Mutating an antibody Fv against a UPF0235 protein

A phenylalanine at the end of a helix marks this site on the UPF0235 protein A3G50_00750, from the Parcubacteria group. Beside it lie a tyrosine and a threonine, with charged side chains on the surrounding strands and loops.

Target: MKIFVKAKPNAKEEKVQKIDDNHYLVAVKEPPAQGKANRAIIEALATYFGMSSLRINIISGHISRNKIIVLLRKMSRRDKIS

Starting Fv: VH: EVQLQQSGPVLVKPGASVKISCKASGYTSSTSVYHWVRQSNGKSLEWIGRIIVGLGDASYKHNFKDKASLTVDKSSSTAYMELHSLTSEDSAVYYCARNMFDYWGQGTTLTVSS VL: QAVVTQESALTTSPGETVTLTCRSSTGAVKTSNFANWVQEKPDHLFTGLIAGTSNRRPGVPARFSGSLIGDKAALTITGAQTEDEAIYFCALYYKRTWVFGGGTKLTVL

All structures and binding changes here come from computation, not experiment. Numbering is sequential along each chain. Antibody residues are marked VH or VL, and unmarked residues are the target's. Each mutant is built on and compared with the template, the best design so far.

What follows from VH S29Y and G54S, where the serine rests against Asp21 and the glycine backbone hydrogen-bonds to Arg73? Predicted affinity is far lower, and the starting design remains the template. No reliable pose emerges, though either larger residue might crowd its loop.

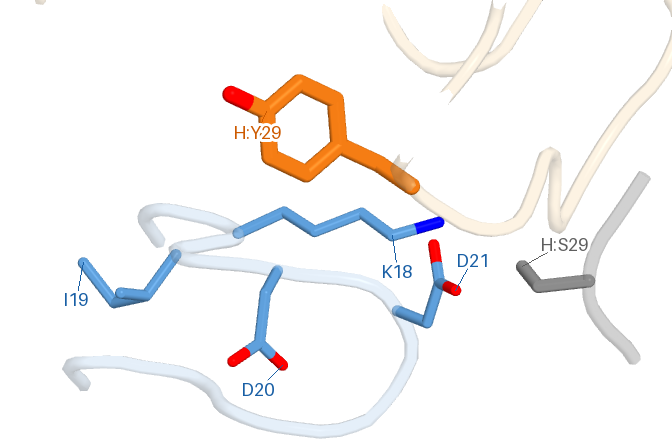
VH S29Y overlaid on the template's pose near Lys18 and Asp21, with the old side chain gray, the new one orange and target residues blue. Each close-up shows one of several predicted models, with close polar atoms joined by dashes; a bond that most other predictions lack is treated as absent in the text.

VH Tyr27 grazes Asp21, and VH Asp57 forms a salt bridge with Arg55. How do VH Y27H and D57T fare? They are predicted to impair binding severely and are dropped. The complex cannot be modelled with confidence, but losing the charge pair is a plausible cause.

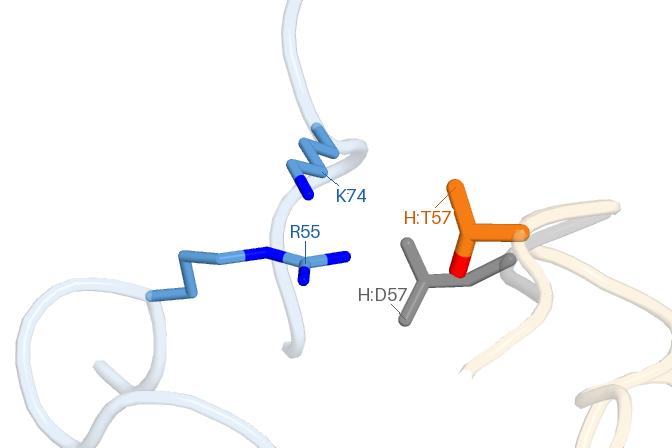
VH D57T overlaid on the template's pose, with Arg55 and Lys74.

What about VH M100L and VL S32K, replacing a CDR-H3 methionine against Tyr48 and a CDR-L1 serine that brushes Thr47? Predicted affinity is higher, and this mutant becomes the template. The leucine still meets Tyr48, while the lysine finds no lasting partner. VH Tyr27 gains a hydrogen bond to Asp21, and VL Arg96 leaves Met51. The less flexible leucine may suit the aromatic ring, though neither mutation is tested alone.

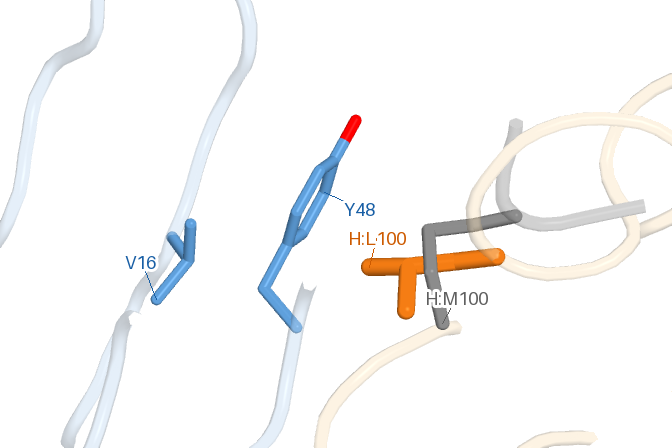
VH M100L with Val16 and Tyr48.

VH Arg50 hydrogen-bonds to the backbone of Phe49 and Gly50, close to the like charge of Arg55, while VL Ser54 skims Glu13. What do VH R50G and VL S54K do? Predicted affinity is much lower, so the template stands. No trustworthy pose results. Glycine may leave a cavity, or the lysine may sit poorly near Lys15.

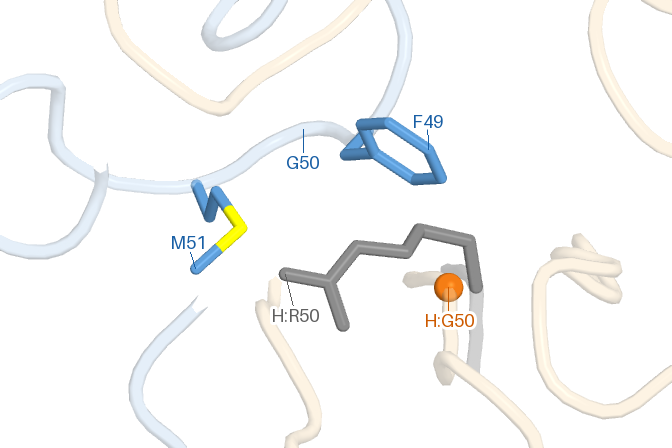
VH R50G with Phe49, Gly50 and Met51.

How does binding respond to VH G54R and VL Y93N, where the glycine just reaches Met1 and the tyrosine covers Thr47 and Gly50? The pair is predicted to impair it greatly and is discarded. The pose is uncertain, but both mutants that replace VH Gly54 fare badly, suggesting little room there.

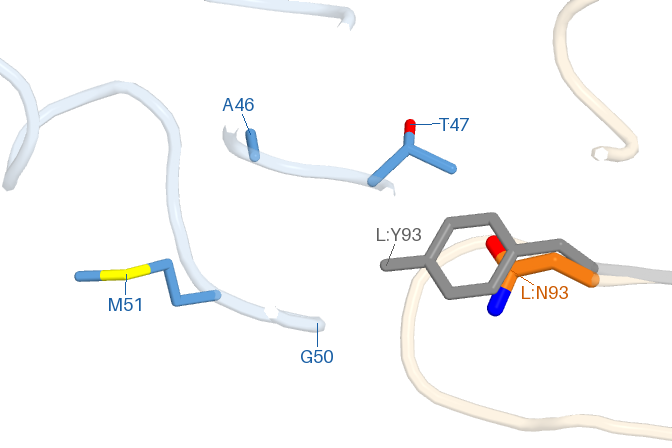
VL Y93N overlaid on the template's pose, with Thr47 and Gly50.

What if that tyrosine changes through VL Y93W, alongside VH S32D and A58T, where the serine grazes Lys18 and the alanine has no steady contact? The three are predicted to improve binding and enter the template. The tryptophan still covers Thr47 and Gly50, VH Asp32 forms a salt bridge with Lys18, and the VH Thr58 backbone hydrogen-bonds to Lys74. These new polar contacts may explain the gain, but the credit cannot be divided.

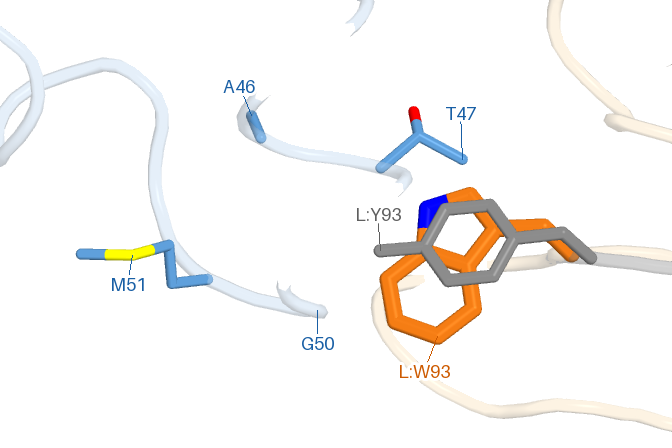
VL Y93W with Ala46, Thr47, Gly50 and Met51.

VH Ile52 lies against Phe49, and VL Phe34 against Thr47. What comes of VH I52E with VL F34P? Predicted affinity is far lower, and neither is kept. Both contacts persist and the glutamate also reaches Met1, though VL Thr31 loses its packing with Glu14. Burying a charge among nonpolar side chains is probably costly, and proline may distort CDR-L1.

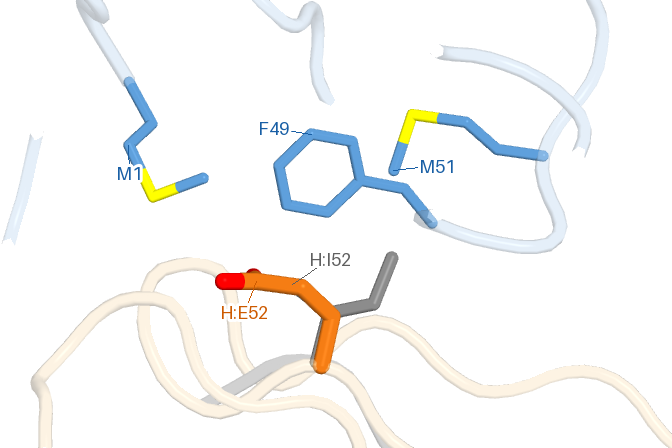
VH I52E with Met1, Phe49 and Met51.

What is the effect of VH D32G, VH T58Y and VL F34Y, at positions touching Lys18, Lys74 and Thr47 respectively? Predicted affinity is lower, leaving the template unchanged. The glycine backbone bonds to Tyr24 and VL Tyr34 keeps Thr47, but VH Tyr58 lets go of Lys74. Lys18 loses both its salt bridge and its hydrogen bond with VH Thr31. Together these losses probably outweigh the new contacts.

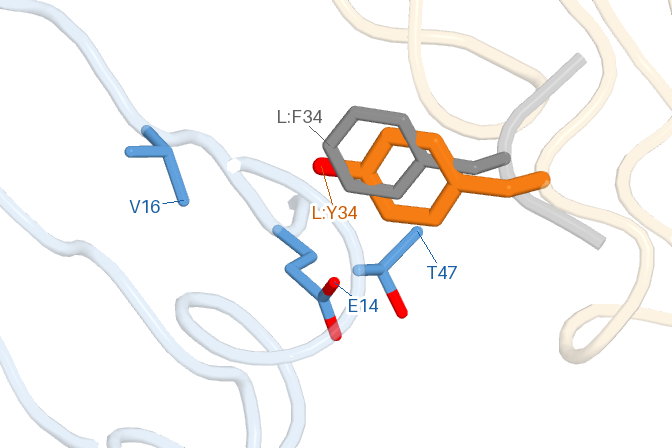
VL F34Y with Glu14, Val16 and Thr47.

VH Tyr27 bonds to Asp21, VH Asn99 leans on Tyr48, and VH Thr31 touches Met1 while hydrogen-bonding to Lys18, Tyr24 and the Asp21 backbone. Where do VH Y27N, T31M and N99L lead? They are predicted to impair binding sharply and are rejected. The leucine retains Tyr48, but the other two positions disengage, and VL loses contacts with Glu13, Glu14 and Lys15. Removing two hydroxyls likely unravels the polar network of CDR-H1.

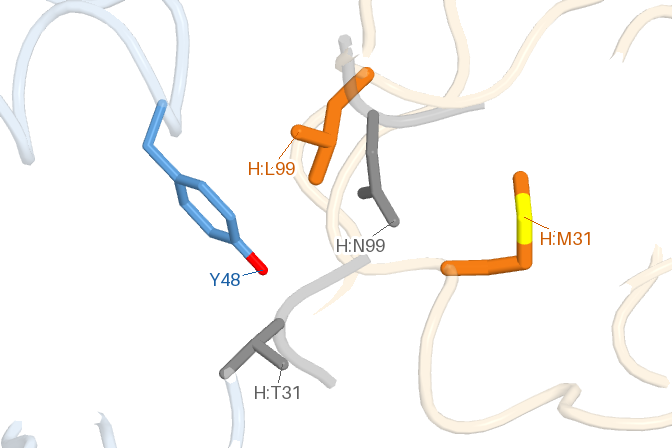
VH T31M and N99L with Tyr48, the template overlaid on the mutant's pose.

How about VH S29A and I52Y, when the serine bonds to Lys18 and touches Asp21, and the isoleucine meets Phe49? The mutant has much lower predicted affinity and is set aside. Without a dependable pose, the reasons are tentative: tyrosine may be too bulky beside Phe49, and alanine lacks the bonding hydroxyl.

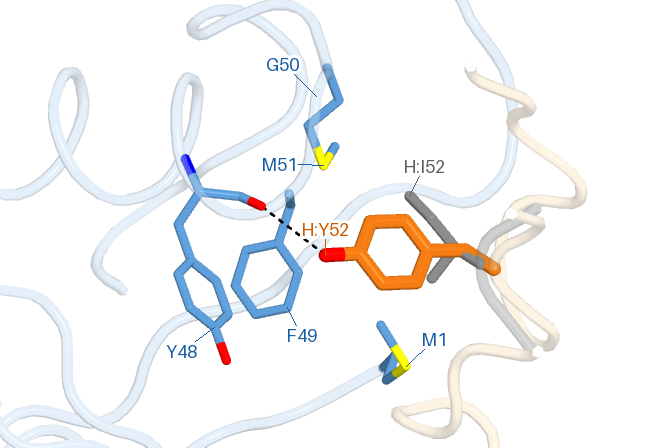
VH I52Y with Met1, Tyr48, Phe49 and Met51.

What happens with VH T28I, VH N99D and VL T97V, where only the asparagine has a steady partner, Tyr48? Predicted affinity is about the same, and the template stays. The aspartate pairs with Lys18 and CDR-H2 adds packing on Met51 and Leu71, but CDR-H1 loses hydrogen bonds to Lys18 and Tyr24. Gains and losses seem to cancel.

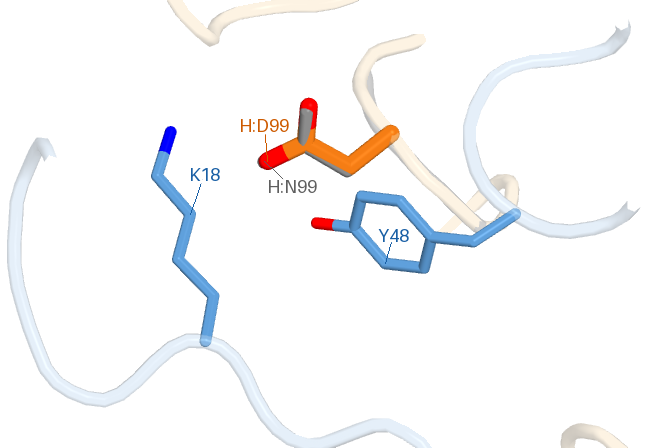
VH N99D with Lys18 and Tyr48.

VL Trp93 spans Thr47 and Gly50, while VL Tyr94 makes no stable contact. What do VL W93T and Y94H bring? Predicted affinity is higher, and both join the template. The threonine touches only Thr47, and the histidine stays free. VL Phe34 now reaches Ala44 and Tyr48, VL Thr31 meets Glu13, and VH Arg50 is no longer close to Arg55. A smaller residue may let its neighbours settle, although the histidine could also contribute.

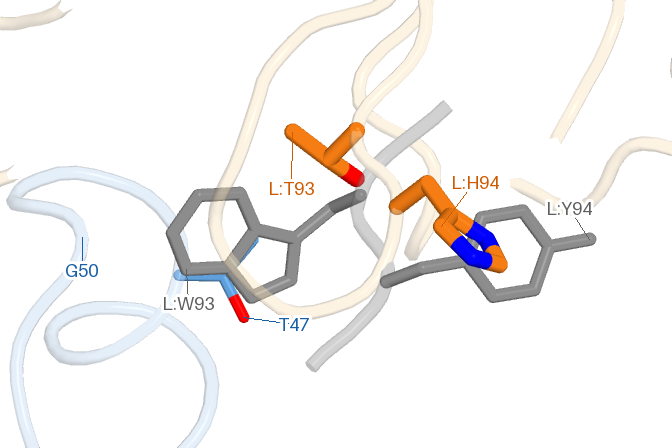
VL W93T and Y94H with Thr47 and Gly50.

How do VH R50W and N99Y perform, replacing the arginine bonded to the Phe49 and Gly50 backbone and an asparagine lightly touching Lys18 and Tyr48? They are predicted to impair binding heavily and go no further. No convincing pose is found; perhaps one or both rings are too large.

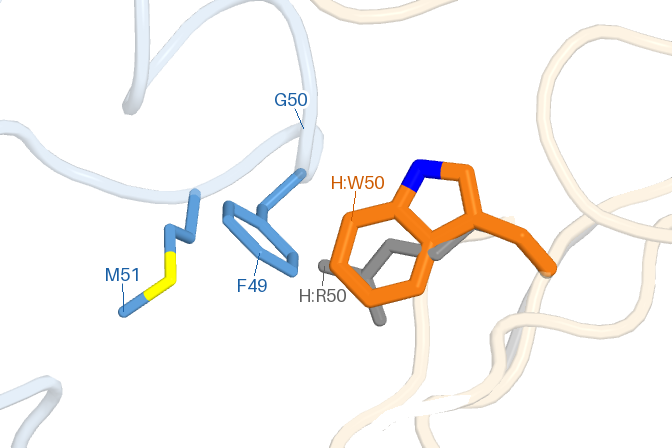
VH R50W overlaid on the template's pose, with Phe49 and Gly50.

What of VH I52V and N99G, which trim the isoleucine on Phe49 and that same asparagine? Predicted affinity hardly moves, so the template is retained. Valine touches Phe49 and Met1, and glycine grazes Tyr48. CDR-H1 trades a salt bridge and a hydrogen bond with Lys18 for backbone bonds to Asp21, which may compensate.

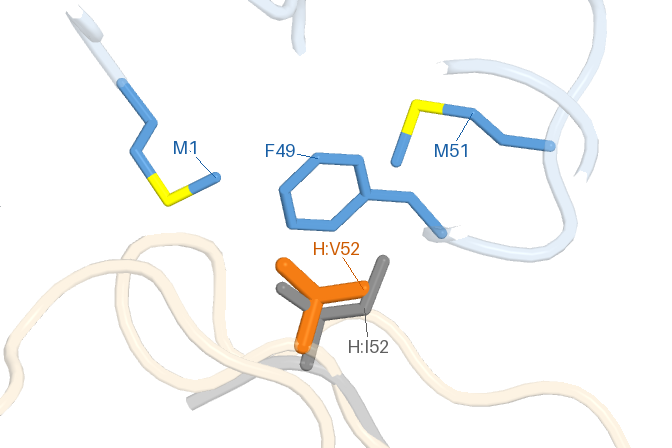
VH I52V with Met1, Phe49 and Met51.

What results when VH I52V, against Phe49, accompanies VH R50I, at the arginine bonded to the Phe49 and Gly50 backbone? Predicted affinity is essentially unchanged, and the template holds. Valine keeps Phe49, isoleucine packs against Phe49 and Gly50, and VL Arg96 loses its packing on Gly50 and Met51. New hydrogen bonds elsewhere reach Lys74 and Glu14. Filling this space apparently matters more than the arginine's own bonds.

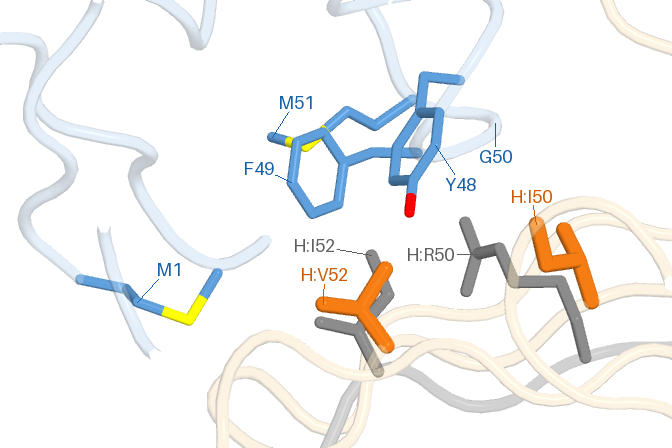
VH R50I and I52V with Met1, Phe49, Gly50 and Met51.

The best design carries VH S32D, A58T and M100L with VL S32K, Y93T and Y94H. Its interface is modelled confidently, and its predicted affinity is far higher than the starting design's.

Final Fv: VH: EVQLQQSGPVLVKPGASVKISCKASGYTSSTDVYHWVRQSNGKSLEWIGRIIVGLGDTSYKHNFKDKASLTVDKSSSTAYMELHSLTSEDSAVYYCARNLFDYWGQGTTLTVSS VL: QAVVTQESALTTSPGETVTLTCRSSTGAVKTKNFANWVQEKPDHLFTGLIAGTSNRRPGVPARFSGSLIGDKAALTITGAQTEDEAIYFCALTHKRTWVFGGGTKLTVL

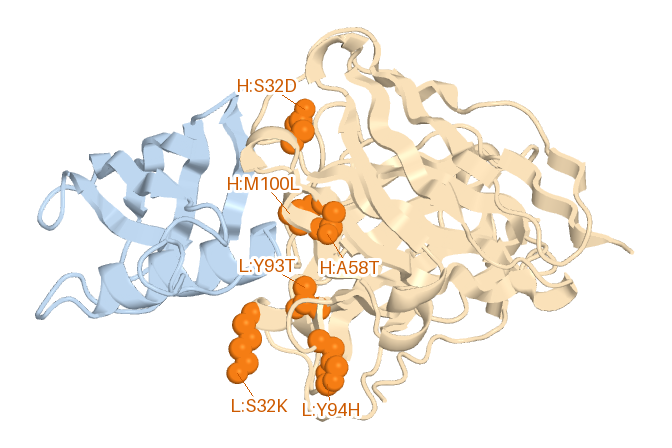
The final complex, target pale blue and antibody pale orange, with side chains that differ from the start as orange spheres.

For this target, the predictions favor a nonpolar centre: isoleucine or valine at VH 52 on Phe49, leucine at VH 100 on Tyr48, and VL Phe34 with a compact VL Thr93 on Thr47. VH 50 accepts arginine or isoleucine. VH Val33 and VH Leu55 add packing but are never varied. Around this centre, the predictions favor polar partners: hydroxyls at VH 27, 29 and 31 for Lys18, Asp21 and Tyr24, and aspartates at VH 32 and 57 facing Lys18, Arg55 and Lys74. With the caution that mutations always come in groups, they argue against charge or a large ring at VH 52, glycine or tryptophan at VH 50, proline at VL 34, replacing VH Gly54, and stripping the hydroxyls from CDR-H1.